Reshaping a minibinder for a DUF2384 protein

The target is a DUF2384 domain-containing protein from Deferribacterales.

Target sequence: MLANREEFLPEHIDPKKLNHVALKSFFNICEKWGIKSYKDQMTLLGLTSKSTFYEWKKNLQGNLSKDTLERISYILGIYKALQILLPYSANEWIKTKNPIFDDRTPLEIMLKGRVADLYIIKRYLDAERGSLYD

Starting binder: DLIEEVKLLLAVVKKFGIPSSEARYLMIVLNIALFYLEDDDDDDDDDDDDVRDLLKQVIKLFRKFAKNNPEAIEEFLRQ

Here is the predicted structure of the unmutated complex.
């Protein structure tokens, strides 16, 4: 589905630079969080094509949809918030059952496969972080 | 300063919501670019310059948005 193509943006934003930085940051976070499963990584990116996923991972470049860029943006926000709130235990937090999420892990919520699932986690962490910083 | 201007623009857009799909996309771009620049564990100067150029382009677009929506900017400044 190609309804939200980056070509519709003004020409002064280079999608290749954005896509490269987005993928580089995403895979670095997966490594830091210990998310090794290609299926989990594809779910976080909103990808259903294994060949596209491995091409993106190999080249750190590809034609990322707006949906995928939005997912990456939320994941980056989650990582940044966790570095502030839980600098030594972020991996444990995302993999530990949490009463706030009905005894599911935050990672389980993130892996339900929708952009809204990522947004729920990001908003929760932003609220916790915002009171501490501002 | 570029990073501080980006943070102020993000705070304004966050408070008043995202009025269009273009504004939402630009906010996504800002978030990704700002994350990359604030996480300076790398030594790739070319990527840093490319991301700074990307931020300048996005700030230019948000300034157009602000001109077209002065009530949102005025409300933010009133606080």
């Amino acid at each position: 589905m190609l309804a939200n193509r980056e070509e519709f943006l003004p020409e002064h934003i280079d999608p290749k630079k954005l896509n490269h930085v987005a993928l580089k940051s995403f895979f670095n976070i997966c490594e830091k969080w210990g998310i090794k499963s290609y299926k989990d990584q594809m779910t976080l990116l909103g990808l259903t094509s294994k060949s596209t996923f491995y091409e993106w991972k190999k080249n750190l470049q590809g034609n990322l949809s707006k949906d995928t860029l939005e997912r990456i943006s939320y994941i980056l926000g989650i990582y940044k918030a966790l570095q502030i709130l839980l600098p030594y235990s972020a991996n444990e937090w995302i993999k530990t059952k949490n009463p706030i999420f009905d005894d599911r892990t935050p990672l389980e919520i993130m892996l339900k496969g929708r952009v809204a699932d990522l947004y729920i986690i990001k908003r929760y962490l932003d609220a916790e972080r915002g009171s501490l910083y501002d | 300063d570029l990073i501080e201007e980006v943070k102020l623009l993000l705070a304004v857009v966050k408070k008043f919501g995202i009025p269009s799909s273009e504004a939402r996309y630009l906010m996504i771009v800002l978030n990704i670019a700002l994350f990359y620049l604030e996480d300076d564990d790398d030594d790739d100067d070319d990527d840093d310059d490319d991301v700074r150029d990307l931020l300048k382009q996005v700030i230019k677009l948000f300034r157009k948005f602000a001109k077209n929506n002065p009530e949102a900017i005025e409300e933010f400044l009133r606080q």

All structures and changes in binding described here are predicted, not measured.

Are the binder swaps S21Q, I28T, D42Y and D50Q a help, a hindrance, or neither?

Result: A predicted help, and this mutant becomes the working design. In a binder loop, Y42 lies against target K24 and hydrogen bonds to N28, where aspartate only grazed K24. Q50 adds a hydrogen bond to target K17. These gains may outweigh the smaller T28 losing its packing with target E70 and S73.

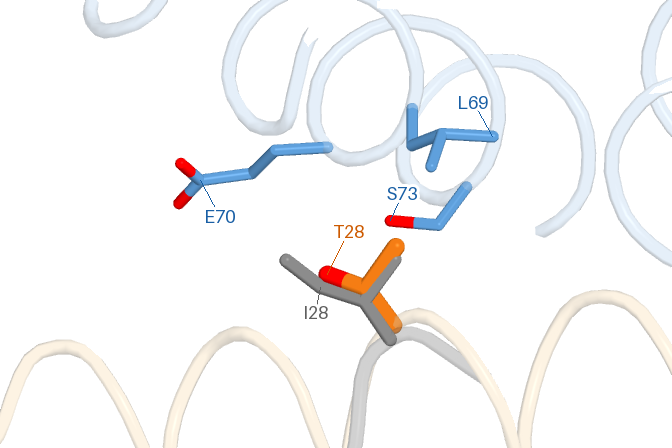
I28T near target L69, E70 and S73, with the old side chain gray, the new one orange and target residues blue. Each close-up shows one of several predicted models, with close polar atoms joined by dashes; some don't hold up in repeat predictions, and the text doesn't count them.

Do T28S, E38R, D39E and L54I improve recognition of the target?

Result: No, predicted recognition worsens, and the swaps are dropped. On binder helix 2, S28 loosens contact with target L69, and R38 forfeits the salt bridge to target K80. A new bridge from E39 to target K32 and added contact between I54 and target K17 apparently cannot compensate.

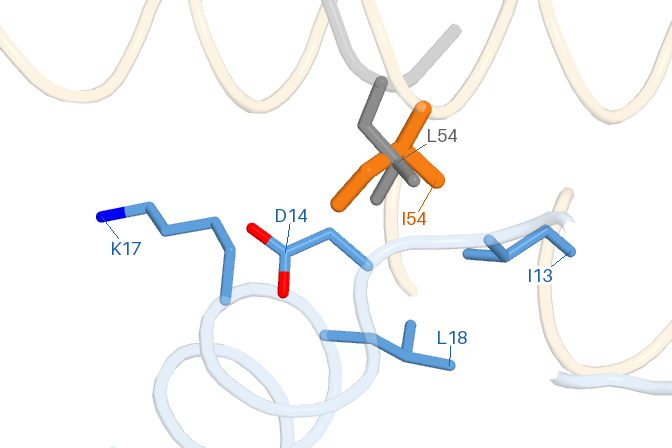
L54I near target I13, K17 and L18.

Are Y36L, D47V, V51I and N68A likely to strengthen binding?

Result: No, predicted binding is far weaker, so none is kept. No reliable complex emerges to explain why. Leucine cannot make Y36's hydrogen bond to target K24, nor valine D47's salt bridges to target K17 and K24, so lost polar pairing is a plausible cause.

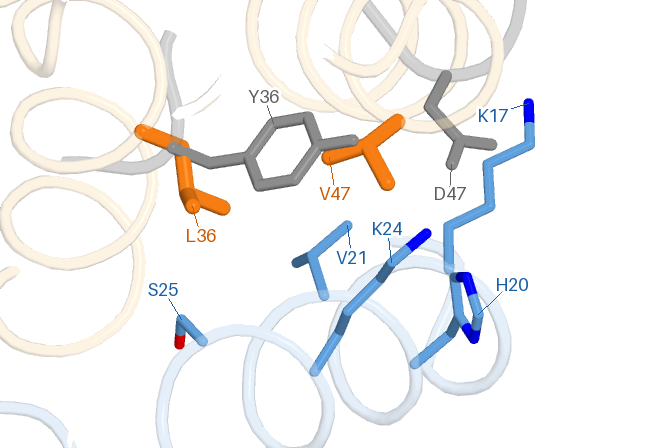
D47V and Y36L near target K17, V21 and K24.

Is the mutant with Y25L and L61V a stronger binder than the working design?

Result: No, it is computed to be far weaker and is discarded. On helix 2, Y25 rested against target P10, K66 and L69, whereas leucine meets L9 instead. On helix 3, V61 loses close contact with target H12 and I13. Both replacements may be too small.

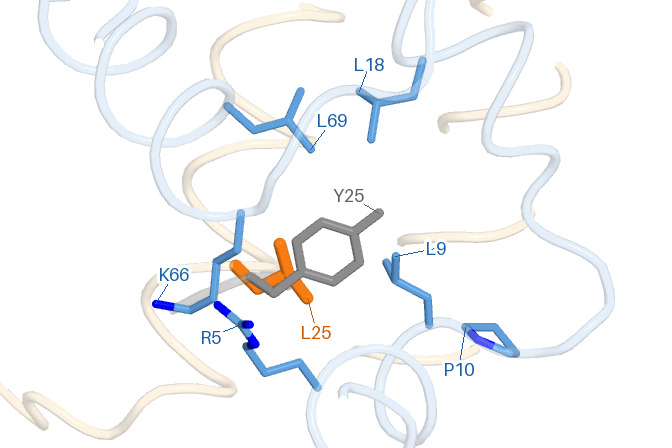
Y25L near target L9, P10, K66 and L69.

Would the binder bind better or worse after D40P and Q57D?

Result: Better, by prediction, and both swaps join the working design. The contacts do not explain it: neither new residue steadily touches the target, and Q57 only brushed it. Proline might stiffen the binder's loop.

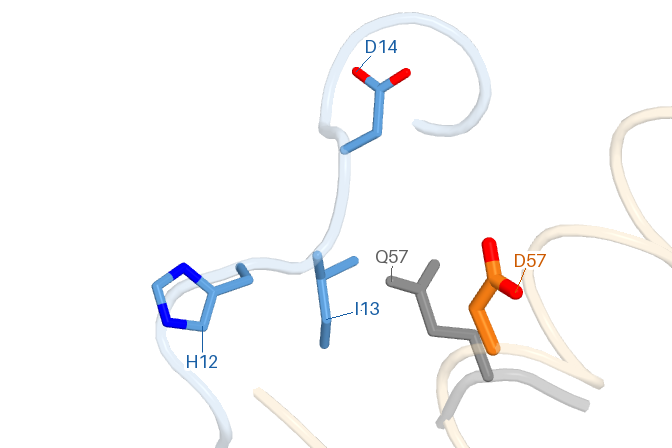
Q57D near target H12, I13 and D14.

Would E22F, R24V, L26F and V58L make the binder bind any differently?

Result: Yes, far more weakly in the prediction, so the working design stands. The mutant cannot be placed reliably. On helix 2, valine cannot keep R24's salt bridge to target E70, though the bulky phenylalanines, or L58 replacing a valine that met target I13, could also matter.

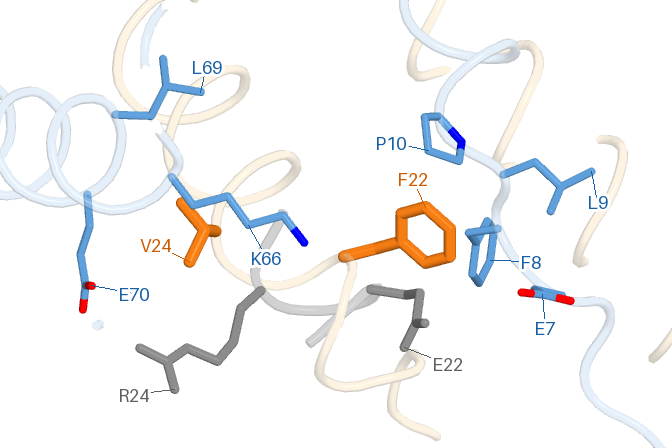
E22F and R24V near target P10, K66 and E70.

What is your verdict on R24G, F35L, E38R and F65A: help, hindrance, or neither?

Result: A large predicted hindrance, and all are dropped. The new contacts are uncertain, but the swaps remove the salt-bridge partners of target E70 and K80. They also take away F35's ring, which lay against target L76 and Y79, and F65's, which met target F8.

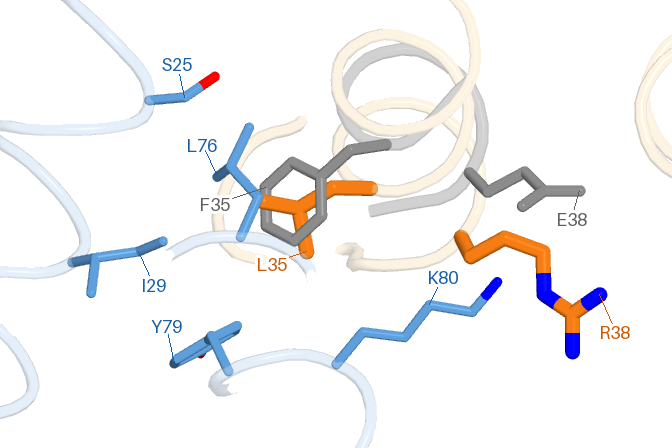
F35L and E38R near target L76, Y79 and K80.

Do F16V, A23V, V58I and E71A confer improved recognition?

Result: No, modelled recognition is essentially unaffected, and they are not adopted. Binder positions 16 and 71 make no lasting target contact, and I58 on helix 3 meets target I13 as valine did. V23 reaches target R5 without evident benefit.

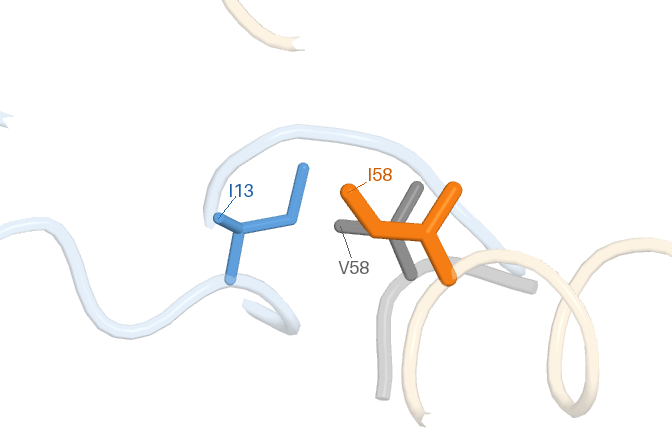
V58I beside target I13.

Is binding likely to strengthen with D44P and F65L?

Result: No, it is predicted to weaken greatly, and the pair is rejected. Proline removes a salt bridge from the binder's loop to target K24. L65 still meets target F8, but the binder shifts, pulling its I32 away from target L69 and S73.

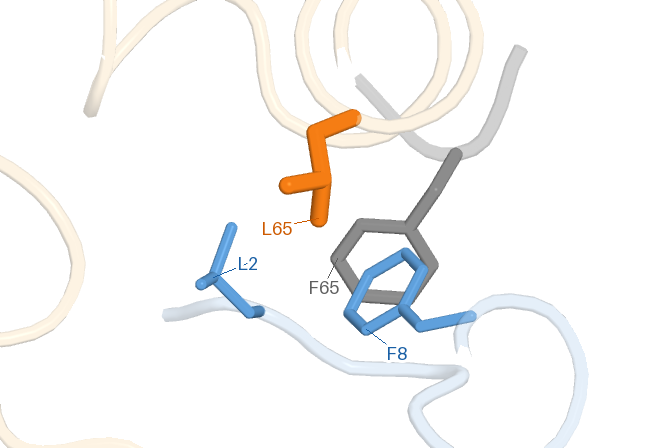
F65L near target L2 and F8, with the old binder overlaid on the new pose.

Does the mutant with Q50D and N68D bind more strongly than the working design?

Result: No, it is predicted to be about equivalent, so nothing changes. On helix 3, aspartate at 50 rests against target K17 just as glutamine did, and position 68 stays clear of the target.

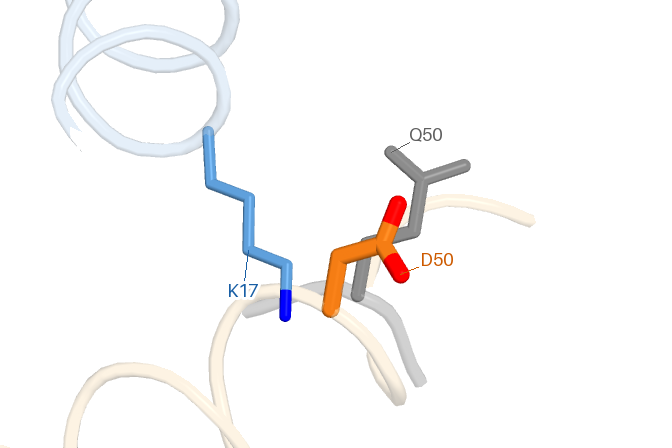
Q50D beside target K17.

Would binding be better or worse after E22N, N31Q and Y42E?

Result: Better, as modelled, and this mutant becomes the working design. In the loop, E42 trades tyrosine's packing and hydrogen bond for a salt bridge to target K24. N22 and Q31 only skim the target. Elsewhere, binder I18 meets target Y119, while binder Y25 gains contact with target P15 and a hydrogen bond to the backbone of I13. No single swap can take the credit.

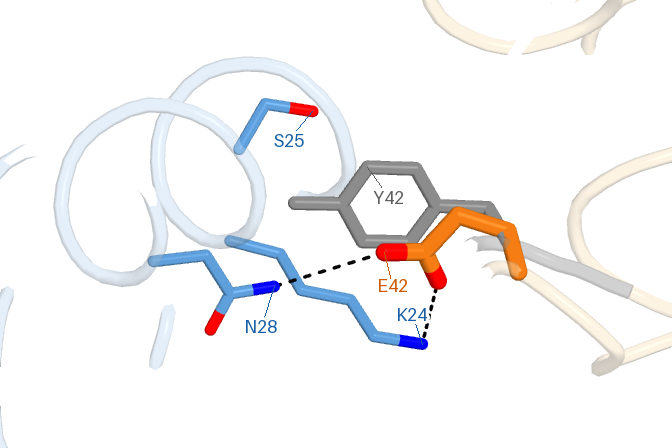
Y42E near target K24, S25 and N28.

Would Y25E and D39N leave binding any different?

Result: Yes, it is predicted to be much weaker, and neither is kept. E25 forms a salt bridge with target K66 but gives up tyrosine's hold on target I13 and P15. N39 stays off the target. The binder moves, and its loop loses bridges to target K24 and K32. Charge pairing seems a poor substitute for the ring.

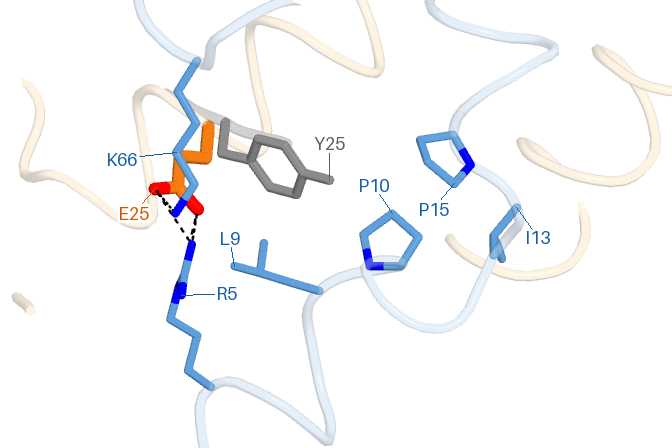
Y25E near target I13, P15 and K66.

Do K14E and K60E help binding, hinder it, or neither?

Result: They are predicted to hinder it and are dropped. Neither glutamate, on helices 1 and 3, holds onto the target, and K14 only grazed target D134. Binder Y25 loses target I13 and P15, so the effect may be indirect.

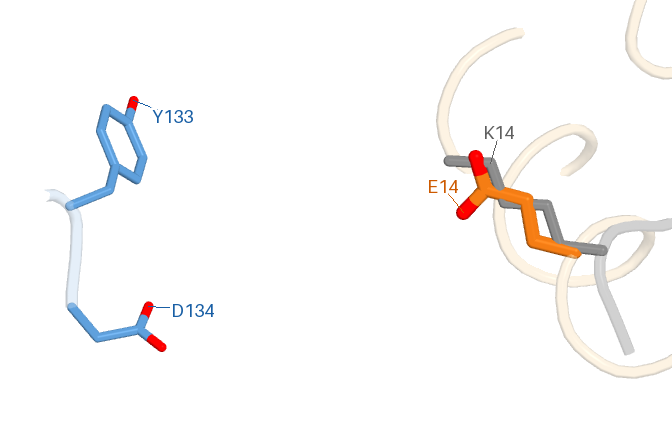
K14E near target Y133 and D134.

Does recognition improve with Q31M, D53A and I73V?

Result: No, computed recognition worsens sharply, and the working design stays. M31 settles against target S73 and K122, but the shorter V73 on helix 4 loses target F8. Binder I18 and Y25 also let go of target Y119 and I13, respectively, and these losses may dominate.

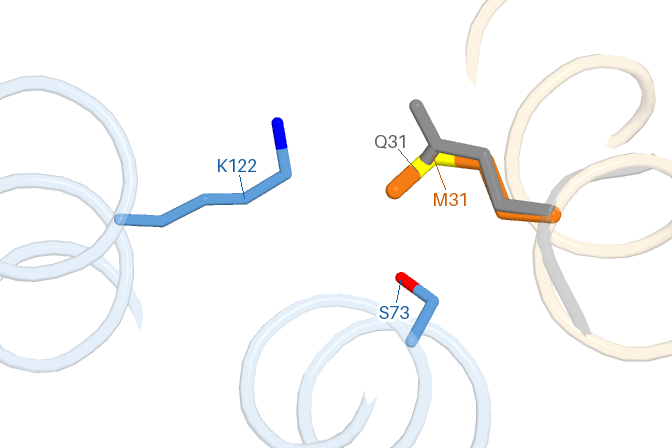
Q31M near target S73 and K122.

Are I18M, F35M, E38D and I73M likely to tighten binding?

Result: No, predicted binding falls steeply, and the mutant is set aside. Loop residue M18 loses target Y119, and M35 on helix 2 loses target S25 and Y79. D38 still bridges to target K80 and M73 still meets target F8, making the first two swaps the likelier causes.

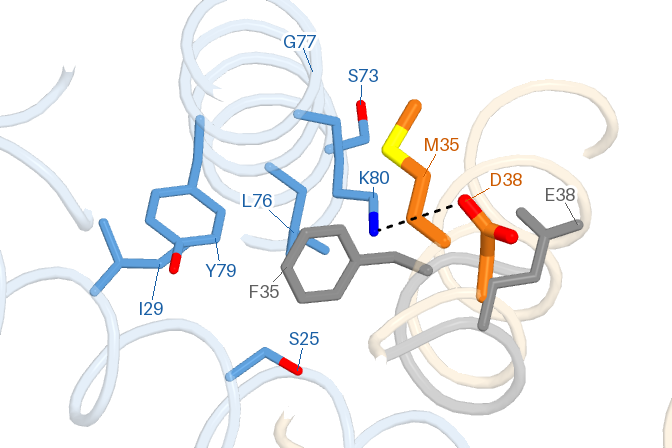
F35M and E38D near target S25, L76, Y79 and K80.

Is the mutant with L26F, L54F, A72L and F76S stronger than the working design?

Result: No, it is modelled as far weaker and is discarded. On helix 4, the small, polar S76 abandons target F8, L9 and P10. F26, F54 and L72 all find hydrophobic partners, but the binder shifts, perhaps to accommodate their bulk.

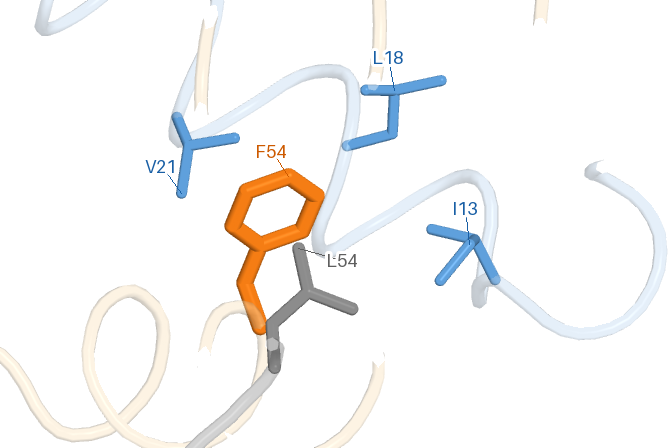
L54F near target I13, L18 and V21, with the old binder overlaid on the new pose.

Would the binder fare better or worse with I18L, Y25N, I32L and L54F?

Result: Far worse, by prediction, so none is carried forward. Binder L18 loses target Y119, and N25 only brushes target P10. L32 gains target V21 but loses target L18, L69 and S73 as the binder moves. Leucine matches isoleucine in size, so shape may matter at 18 and 32.

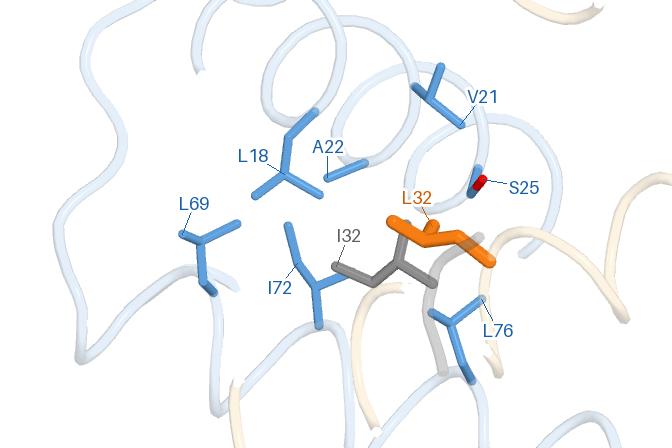
I32L near target L18, V21, A22, L69 and L76.

The best design overall carries S21Q, E22N, I28T, N31Q, D40P, D42E, D50Q and Q57D. It is predicted to bind far better than the starting binder, with a confidently modelled interface.

Final binder: DLIEEVKLLLAVVKKFGIPSQNARYLMTVLQIALFYLEDPDEDDDDDDDQVRDLLKDVIKLFRKFAKNNPEAIEEFLRQ

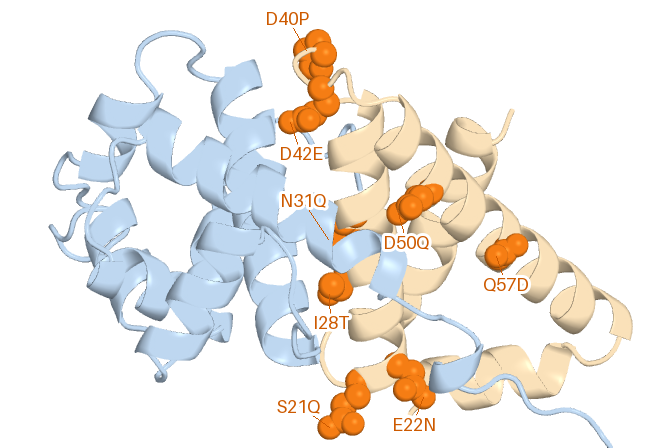
The final complex, with the target pale blue, the binder pale orange and side chains that differ from the start as orange spheres.

The predictions favor a hydrophobic face on binder helix 2: tyrosine at 25 for target I13, P15 and K66, isoleucine at 32 for target L18, A22 and L76, and phenylalanine at 35 for target L76 and Y79. Binder V51 and L54 add aliphatic packing around target L18, and binder I18 reaches target Y119. Binder F65, I73 and F76 gather around target F8.

The predictions also favor complementary charges: arginine at 24 for target E70, and acidic residues at 38 for target K80, at 41 for target K32, and at 42 and 47 for target K24. They argue against replacing the contacting aromatic rings, removing these salt bridges, or putting phenylalanine at 26 or 54. Since every mutant combines swaps, each of these preferences remains an inference.